Interviewer: The target is a phosphotransferase system EIIB type 2/3 domain-containing protein from Erysipelotrichaceae, possibly just one domain of it.

Its sequence is: MKKIILLCIHGMSAHLIAQKLQEALPETEIISMGIEQLAINDEISQILLAPQIRYCENELKNTYPNILIQVISMDNYASMDVMGIIEECKI

The starting design, a 91-residue minibinder, is: PSYEEILKRYEELKKEVEGYPEYAKELMKVIEKMKKVVEKGESEEEMEKVIEEFRELYKKVKGKVDPEILFKMMMLFISLIDAYLEKKKKQ

Co-folded model of the target and the binder:
């Protein structure tokens, strides 16, 4: 089973987006969490970064070179375009 | 940011858009709808209708409006969604 983290700073909008992603991807586990609570295990295949924390991309890629790190575009995030996020982030 | 800071950003952006084409003003009208949804404590269904309206209008106007202005609009819109969800959580 594929496990994906949606990483954010703060805000319930990330939880809502994660919920909508989970509904669209019933075979995939979608977990939202704040950057300060980031917990990685061997089952995590991908991390989606909320656009507000896009500055963390390079640090996370260096720290977790075997995990796919991708930033959700501001337009897909602000409009909560779930299918756009899936296509953009190659989920 | 506090709701007071969100309102300040709203008023500043509204003034900045006054000199822009009608498409930018139409996006600001949708942002105003979300502001009213927050202030009136409308249902989540109403909030989601405004999100869908924003998404559809954004598709029509991207590429026609200054990218910096669009970014500010998207950041403001996300902030309003977060404010709504935080308000509803406390109820």
């Amino acid at each position: 089973m594929k496990k994906i983290i949606l990483l954010c700073i703060h805000g319930m909008s990330a939880h809502l987006i994660a919920q909508k992603l989970q509904e669209a991807l019933p075979e995939t586990e979608i977990i939202s969490m704040g950057i300060e609570q980031l917990a990685i295990n061997d089952e995590i295949s991908q991390i989606l970064l909320a656009p507000q924390i896009r500055y963390c991309e390079n640090e996370l890629k260096n720290t977790y070179p075997n995990i796919l790190i991708q930033v959700i575009s501001m337009d897909n995030y602000a409009s909560m375009d779930v299918m756009g996020i899936i296509e953009e982030c190659k989920i | 940011p506090s709701y007071e800071e969100i309102l300040k950003r709203y008023e500043e952006l509204k003034k900045e858009v006054e000199g822009y084409p009608e498409y930018a003003k139409e996006l600001m009208k949708v942002i105003e709808k979300m502001k009213k949804v927050v202030e009136k404590g409308e249902s989540e269904e109403e909030m989601e209708k405004v999100i869908e309206e924003f998404r559809e209008l954004y598709k029509k106007v991207k590429g026609k409006v200054d990218p910096e202005i669009l970014f500010k609009m998207m950041m403001l819109f996300i902030s309003l969604i977060d404010a709504y969800l935080e308000k509803k959580k406390k109820q």

Where is the site?

Designer: It spans target helices and loops around residues 11–20, 52–54 and 74–81. All structures and changes in binding here are computed, and none is confirmed by measurement.

Interviewer: What does E48D do in the binder's third helix?

Designer: The starting design has no reliable placement on the target, so Glu48 has no assignable partners. Predicted affinity decreases. The variant cannot be placed either, leaving the loss unexplained.

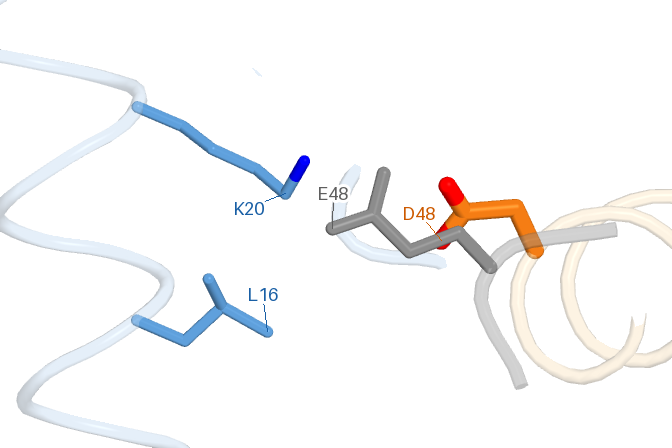
E48D near target Leu16 and Lys20, with the old side chain gray, the new one orange and target residues blue. Only one of the repeated predictions is pictured each time, with dashes for its possible hydrogen bonds; a bond that most other predictions lack is treated as absent in the text.

Interviewer: And F71E, in the fourth helix?

Designer: Phe71 likewise has no known partners. The replacement is predicted to be beneficial, so this variant becomes the template, the design to build on and compare against. A defined binding mode appears, with Glu71 grazing target Met74. Nearby target Arg54 may favor an acid over an aromatic ring.

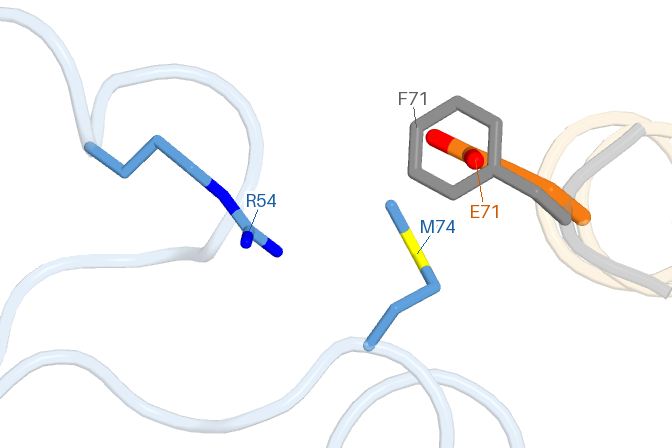
F71E beside target Arg54 and Met74.

Interviewer: What about D82P, further along that helix?

Designer: Binder Asp82 rests against target Gly11 and hydrogen-bonds to the Met12 and Ser13 backbone and the Ser13 side chain. Computed binding goes down sharply, and the placement becomes uncertain. Proline cannot supply those bonds and probably distorts the helix.

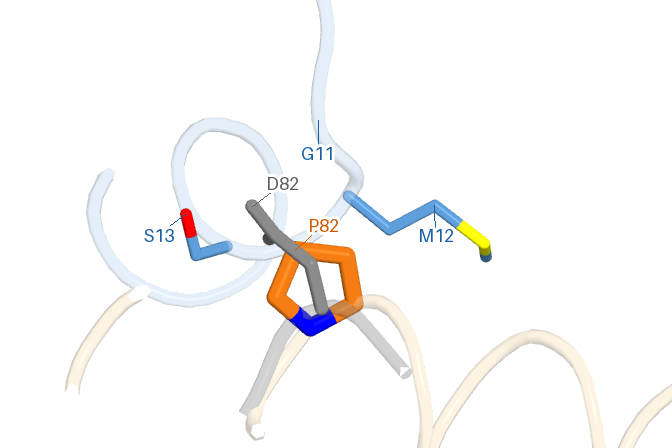
D82P laid onto the template's pose, with target Gly11, Met12 and Ser13.

Interviewer: And E48P?

Designer: In the template, Glu48 forms a salt bridge with target Lys20. This is a far poorer predicted binder, with no dependable docking. Lost charge and a disturbed helix may both contribute.

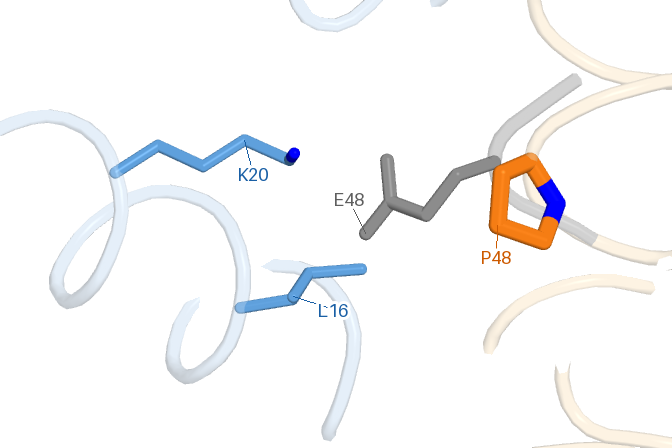
E48P near target Leu16 and Lys20.

Interviewer: How does M74F+L85M fare?

Designer: Both lie in helix four. The binder's Met74 sits against target Met74, Asp75 and Ala78, and its Leu85 against target Met12 and Leu16. Predicted affinity decreases greatly. No clear arrangement remains, and this variant cannot separate the two effects.

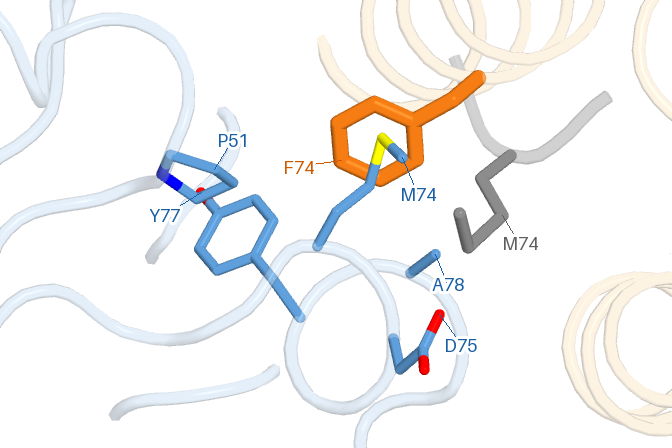
M74F among target Pro51, Met74, Asp75, Tyr77 and Ala78.

Interviewer: And M74F+I81M?

Designer: This also replaces binder Ile81, in the same helix, which contacts target Met80. The pair is expected to reduce affinity greatly. The complex is again poorly defined, and either replacement could contribute.

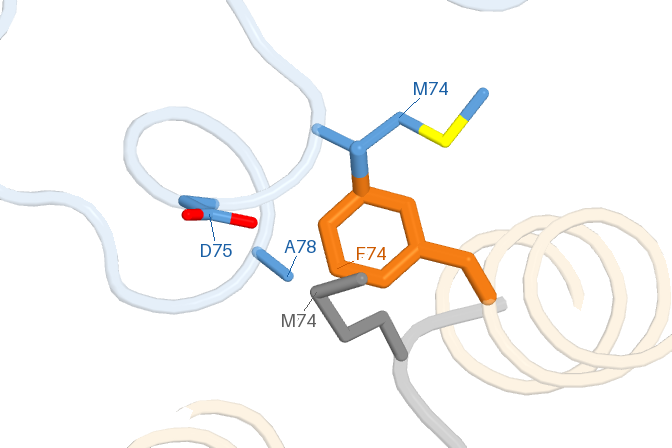
M74F with target Met74, Asp75 and Ala78.

Interviewer: What happens with L85W?

Designer: Binder Leu85 covers target Met12 and Leu16. Tryptophan is predicted to be strongly deleterious. Its contacts are uncertain, but the double ring is probably too bulky for this hydrophobic patch.

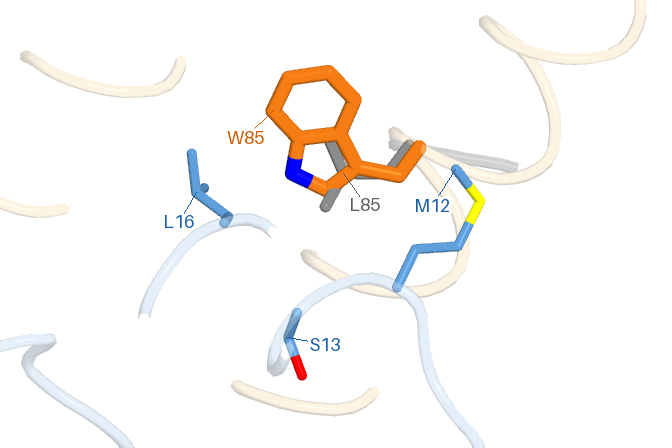
L85W laid onto the template's pose, with target Met12, Ser13 and Leu16.

Interviewer: And M74F alone?

Designer: Only the methionine meeting target Met74, Asp75 and Ala78 changes. Computed binding goes down, and no trustworthy placement remains. A rigid ring may fit poorly where a flexible chain adapts. Both pairs lose more, suggesting that L85M and I81M add costs alongside it.

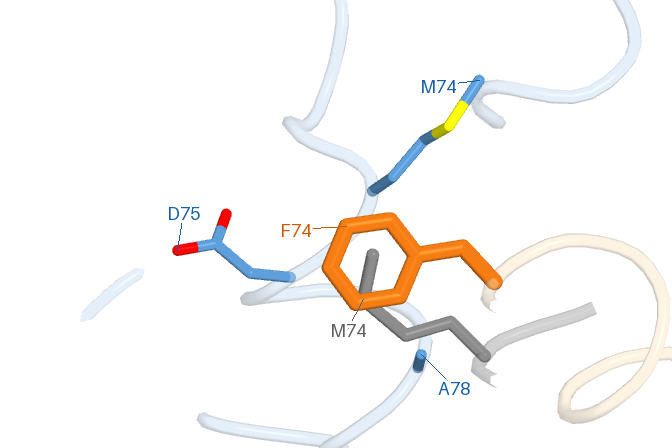
M74F beside target Met74, Asp75 and Ala78.

Interviewer: What about E86M, also in helix four?

Designer: Binder Glu86 only brushes target Met12. The replacement is predicted to be neutral and is not kept. Methionine makes the same glancing contact, so the position seems too peripheral to reward hydrophobicity.

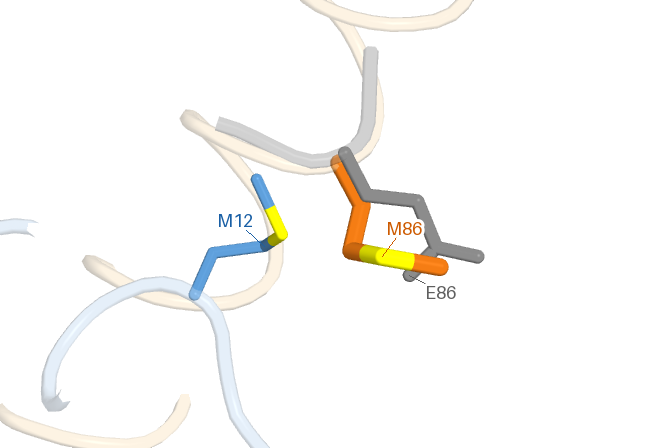
E86M near target Met12.

Interviewer: And I78T, in the middle of that helix?

Designer: Binder Ile78 nestles against target Tyr77 and Ala78. Predicted affinity decreases steeply, and the binder has no settled position. Threonine likely loses packing while bringing a hydroxyl into a nonpolar contact.

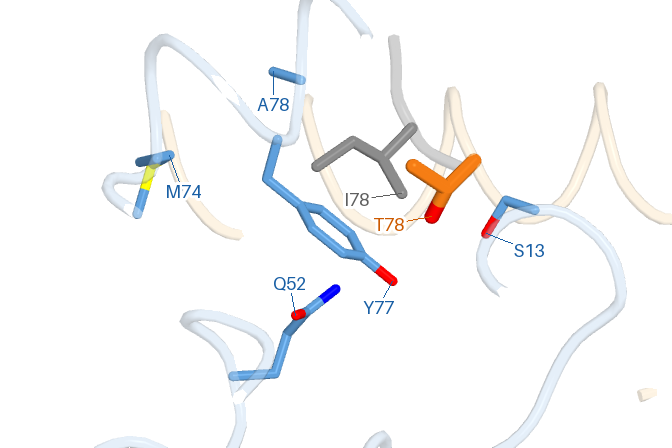
I78T with target Ser13, Gln52, Met74, Tyr77 and Ala78.

Interviewer: What does M75F do, a turn away?

Designer: Binder Met75 leans on target Met74. The variant is a poorer predicted binder. Phenylalanine keeps the same partner, so the contacts do not explain why.

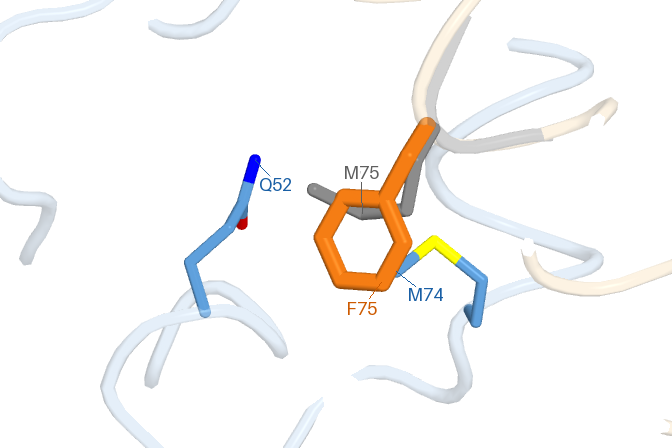
M75F beside target Gln52 and Met74.

Interviewer: And I81R+K90A?

Designer: Binder Ile81 touches target Met80, while Lys90, at the end of helix four, has no lasting partner. Computed binding goes up greatly, and this becomes the template. Arg81 retains the Met80 contact and adds hydrogen bonds to target Ser13 and the backbone of Tyr77 and Ala78. Ala90 stays unengaged. Arginine probably drives the gain, with a long stem for packing and a tip that donates hydrogen bonds, but no variant isolates it.

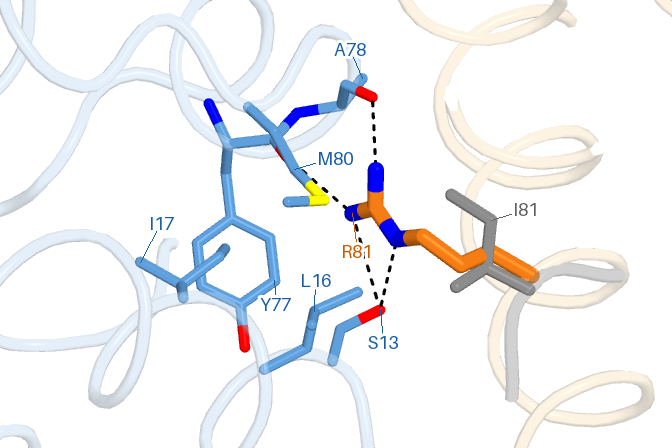
I81R among target Ser13, Leu16, Ile17, Tyr77, Ala78 and Met80.

Interviewer: How does D82E compare with that?

Designer: Binder Asp82 still contacts target Gly11 and bonds to Met12 and Ser13. Glutamate is expected to reduce affinity. It keeps the hydrogen bonds but packs against Ser13 instead of Gly11, suggesting that the longer acid fits less comfortably.

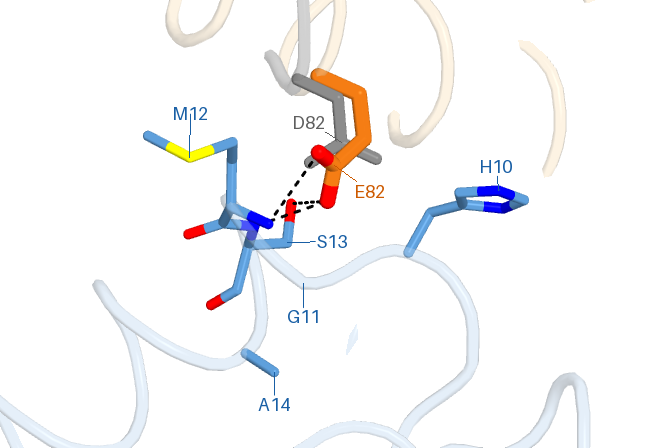
D82E with target His10, Gly11, Met12, Ser13 and Ala14.

Interviewer: And I78V?

Designer: Binder Ile78 lies against target Tyr77 and Ala78. Predicted affinity is about unchanged, and the template stays. Valine keeps both partners. Elsewhere, binder Glu71 gains packing against target Met74, while binder Arg55 loses it against target Asp81. Valine resembles threonine in size, so polarity may explain the I78T result, although the templates differ.

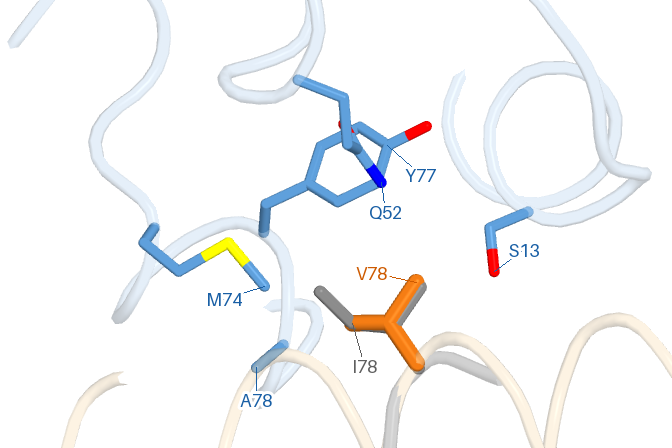
I78V with target Ser13, Gln52, Met74, Tyr77 and Ala78.

Interviewer: What about F54M, in helix three?

Designer: Binder Phe54 meets target Ser79. The replacement is predicted to be deleterious. Methionine makes no consistent target contact here, and binder Met74 loses target Asp75, although binder Met75 gains target Gln52. The ring may both reach the target and brace neighboring side chains.

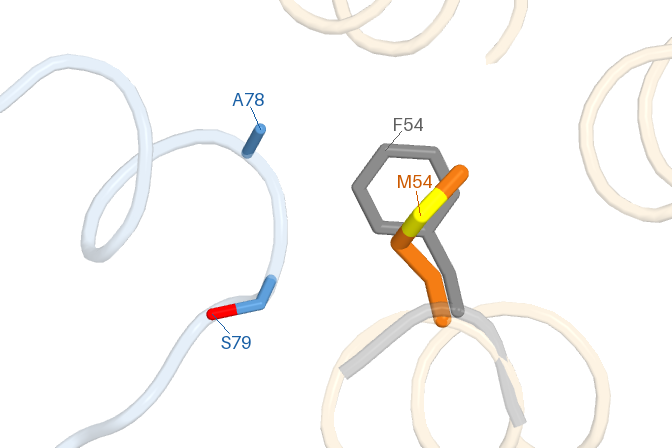
F54M near target Ala78 and Ser79.

Interviewer: And E26Q, in helix two?

Designer: Binder Glu26 lies away from the interface. Computed binding holds level, and the replacement is not kept. Glutamine is also out of reach, which probably explains the indifference.

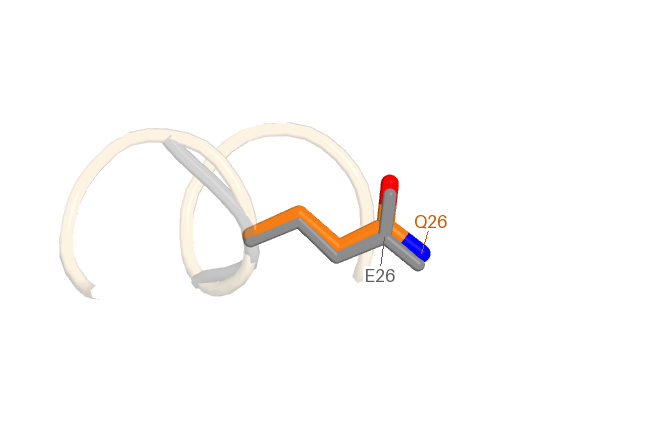
E26Q, with no target residue close enough to draw.

Interviewer: What does Y58L do in helix three?

Designer: Binder Tyr58 rests on target Asp75. Predicted affinity increases, making this the template. Leu58 has the same partner. A smaller side chain may fit more easily, but the contacts alone do not account for the gain.

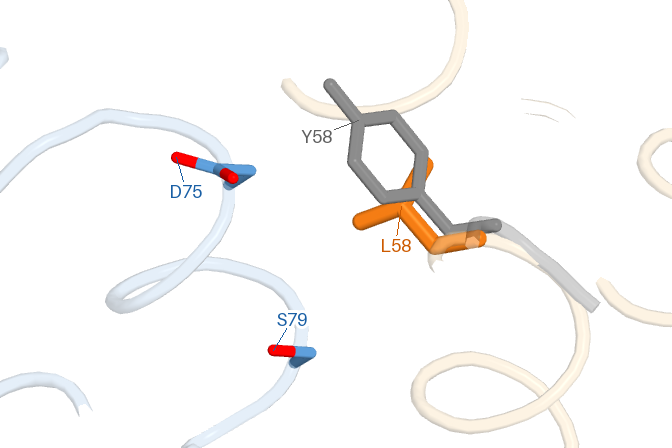
Y58L beside target Asp75 and Ser79.

Interviewer: And E44L+F77L?

Designer: Binder Glu44, in helix three, has no regular target partner, and Phe77, in helix four, skims target Ala78. Together the replacements are predicted to be neutral, so the template stays. The leucines repeat that pattern, suggesting both positions are marginal to the interface.

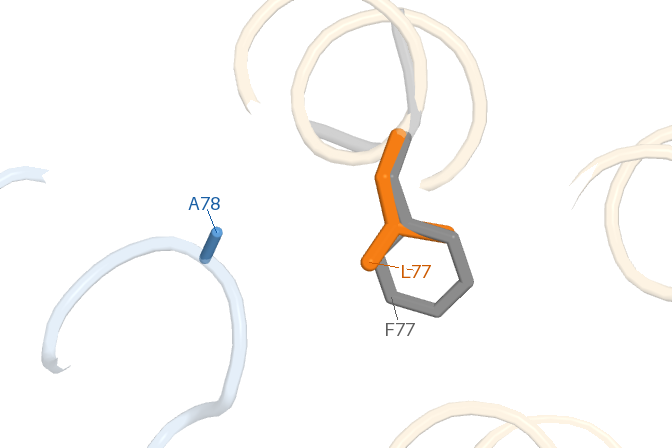
F77L near target Ala78.

Interviewer: Which design is best overall?

Designer: The one carrying Y58L+F71E+I81R+K90A, a far better predicted binder than the start, with a confidently modelled interface.

Its sequence is: PSYEEILKRYEELKKEVEGYPEYAKELMKVIEKMKKVVEKGESEEEMEKVIEEFRELLKKVKGKVDPEILEKMMMLFISLRDAYLEKKKAQ

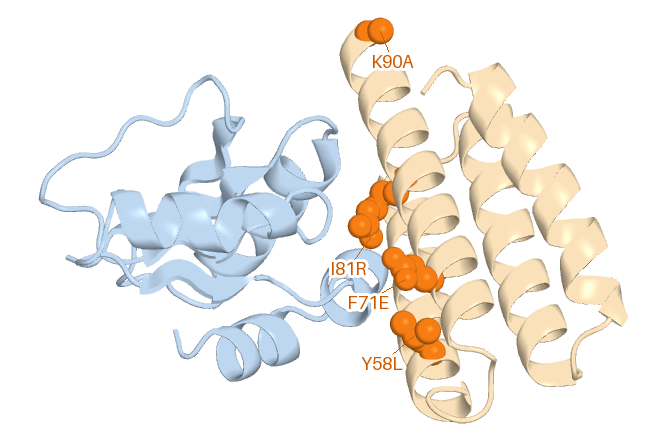
The whole final complex, with the target pale blue, the binder pale orange and side chains that differ from the start as orange spheres.

Interviewer: What does this target want from a binder?

Designer: The predictions favor a fourth helix that combines precise hydrogen bonding with nonaromatic hydrophobic packing. Binder Asp82 offers a short acid to target Met12 and Ser13, while Arg81 links target Ser13 with the Tyr77 and Ala78 backbone. Around them, the binder does best with methionines at 74 and 75, isoleucine or valine at 78, and leucine at 85.

Helix three supports this with phenylalanine at 54, leucine at 58, Ile51 against target Met80, and Arg55 bonding to the target backbone at Ser79 and Met80. In the final model, binder Glu48, Lys62 and Glu71 form salt bridges with target Lys20, Asp75 and Arg54, respectively.

The predictions disfavor proline at binder positions 48 and 82, aromatic rings at 71, 74, 75 and 85, threonine at 78, methionine at 54 and a longer acid at 82. The replacements tried at 26, 44, 77 and 86 make little computed difference.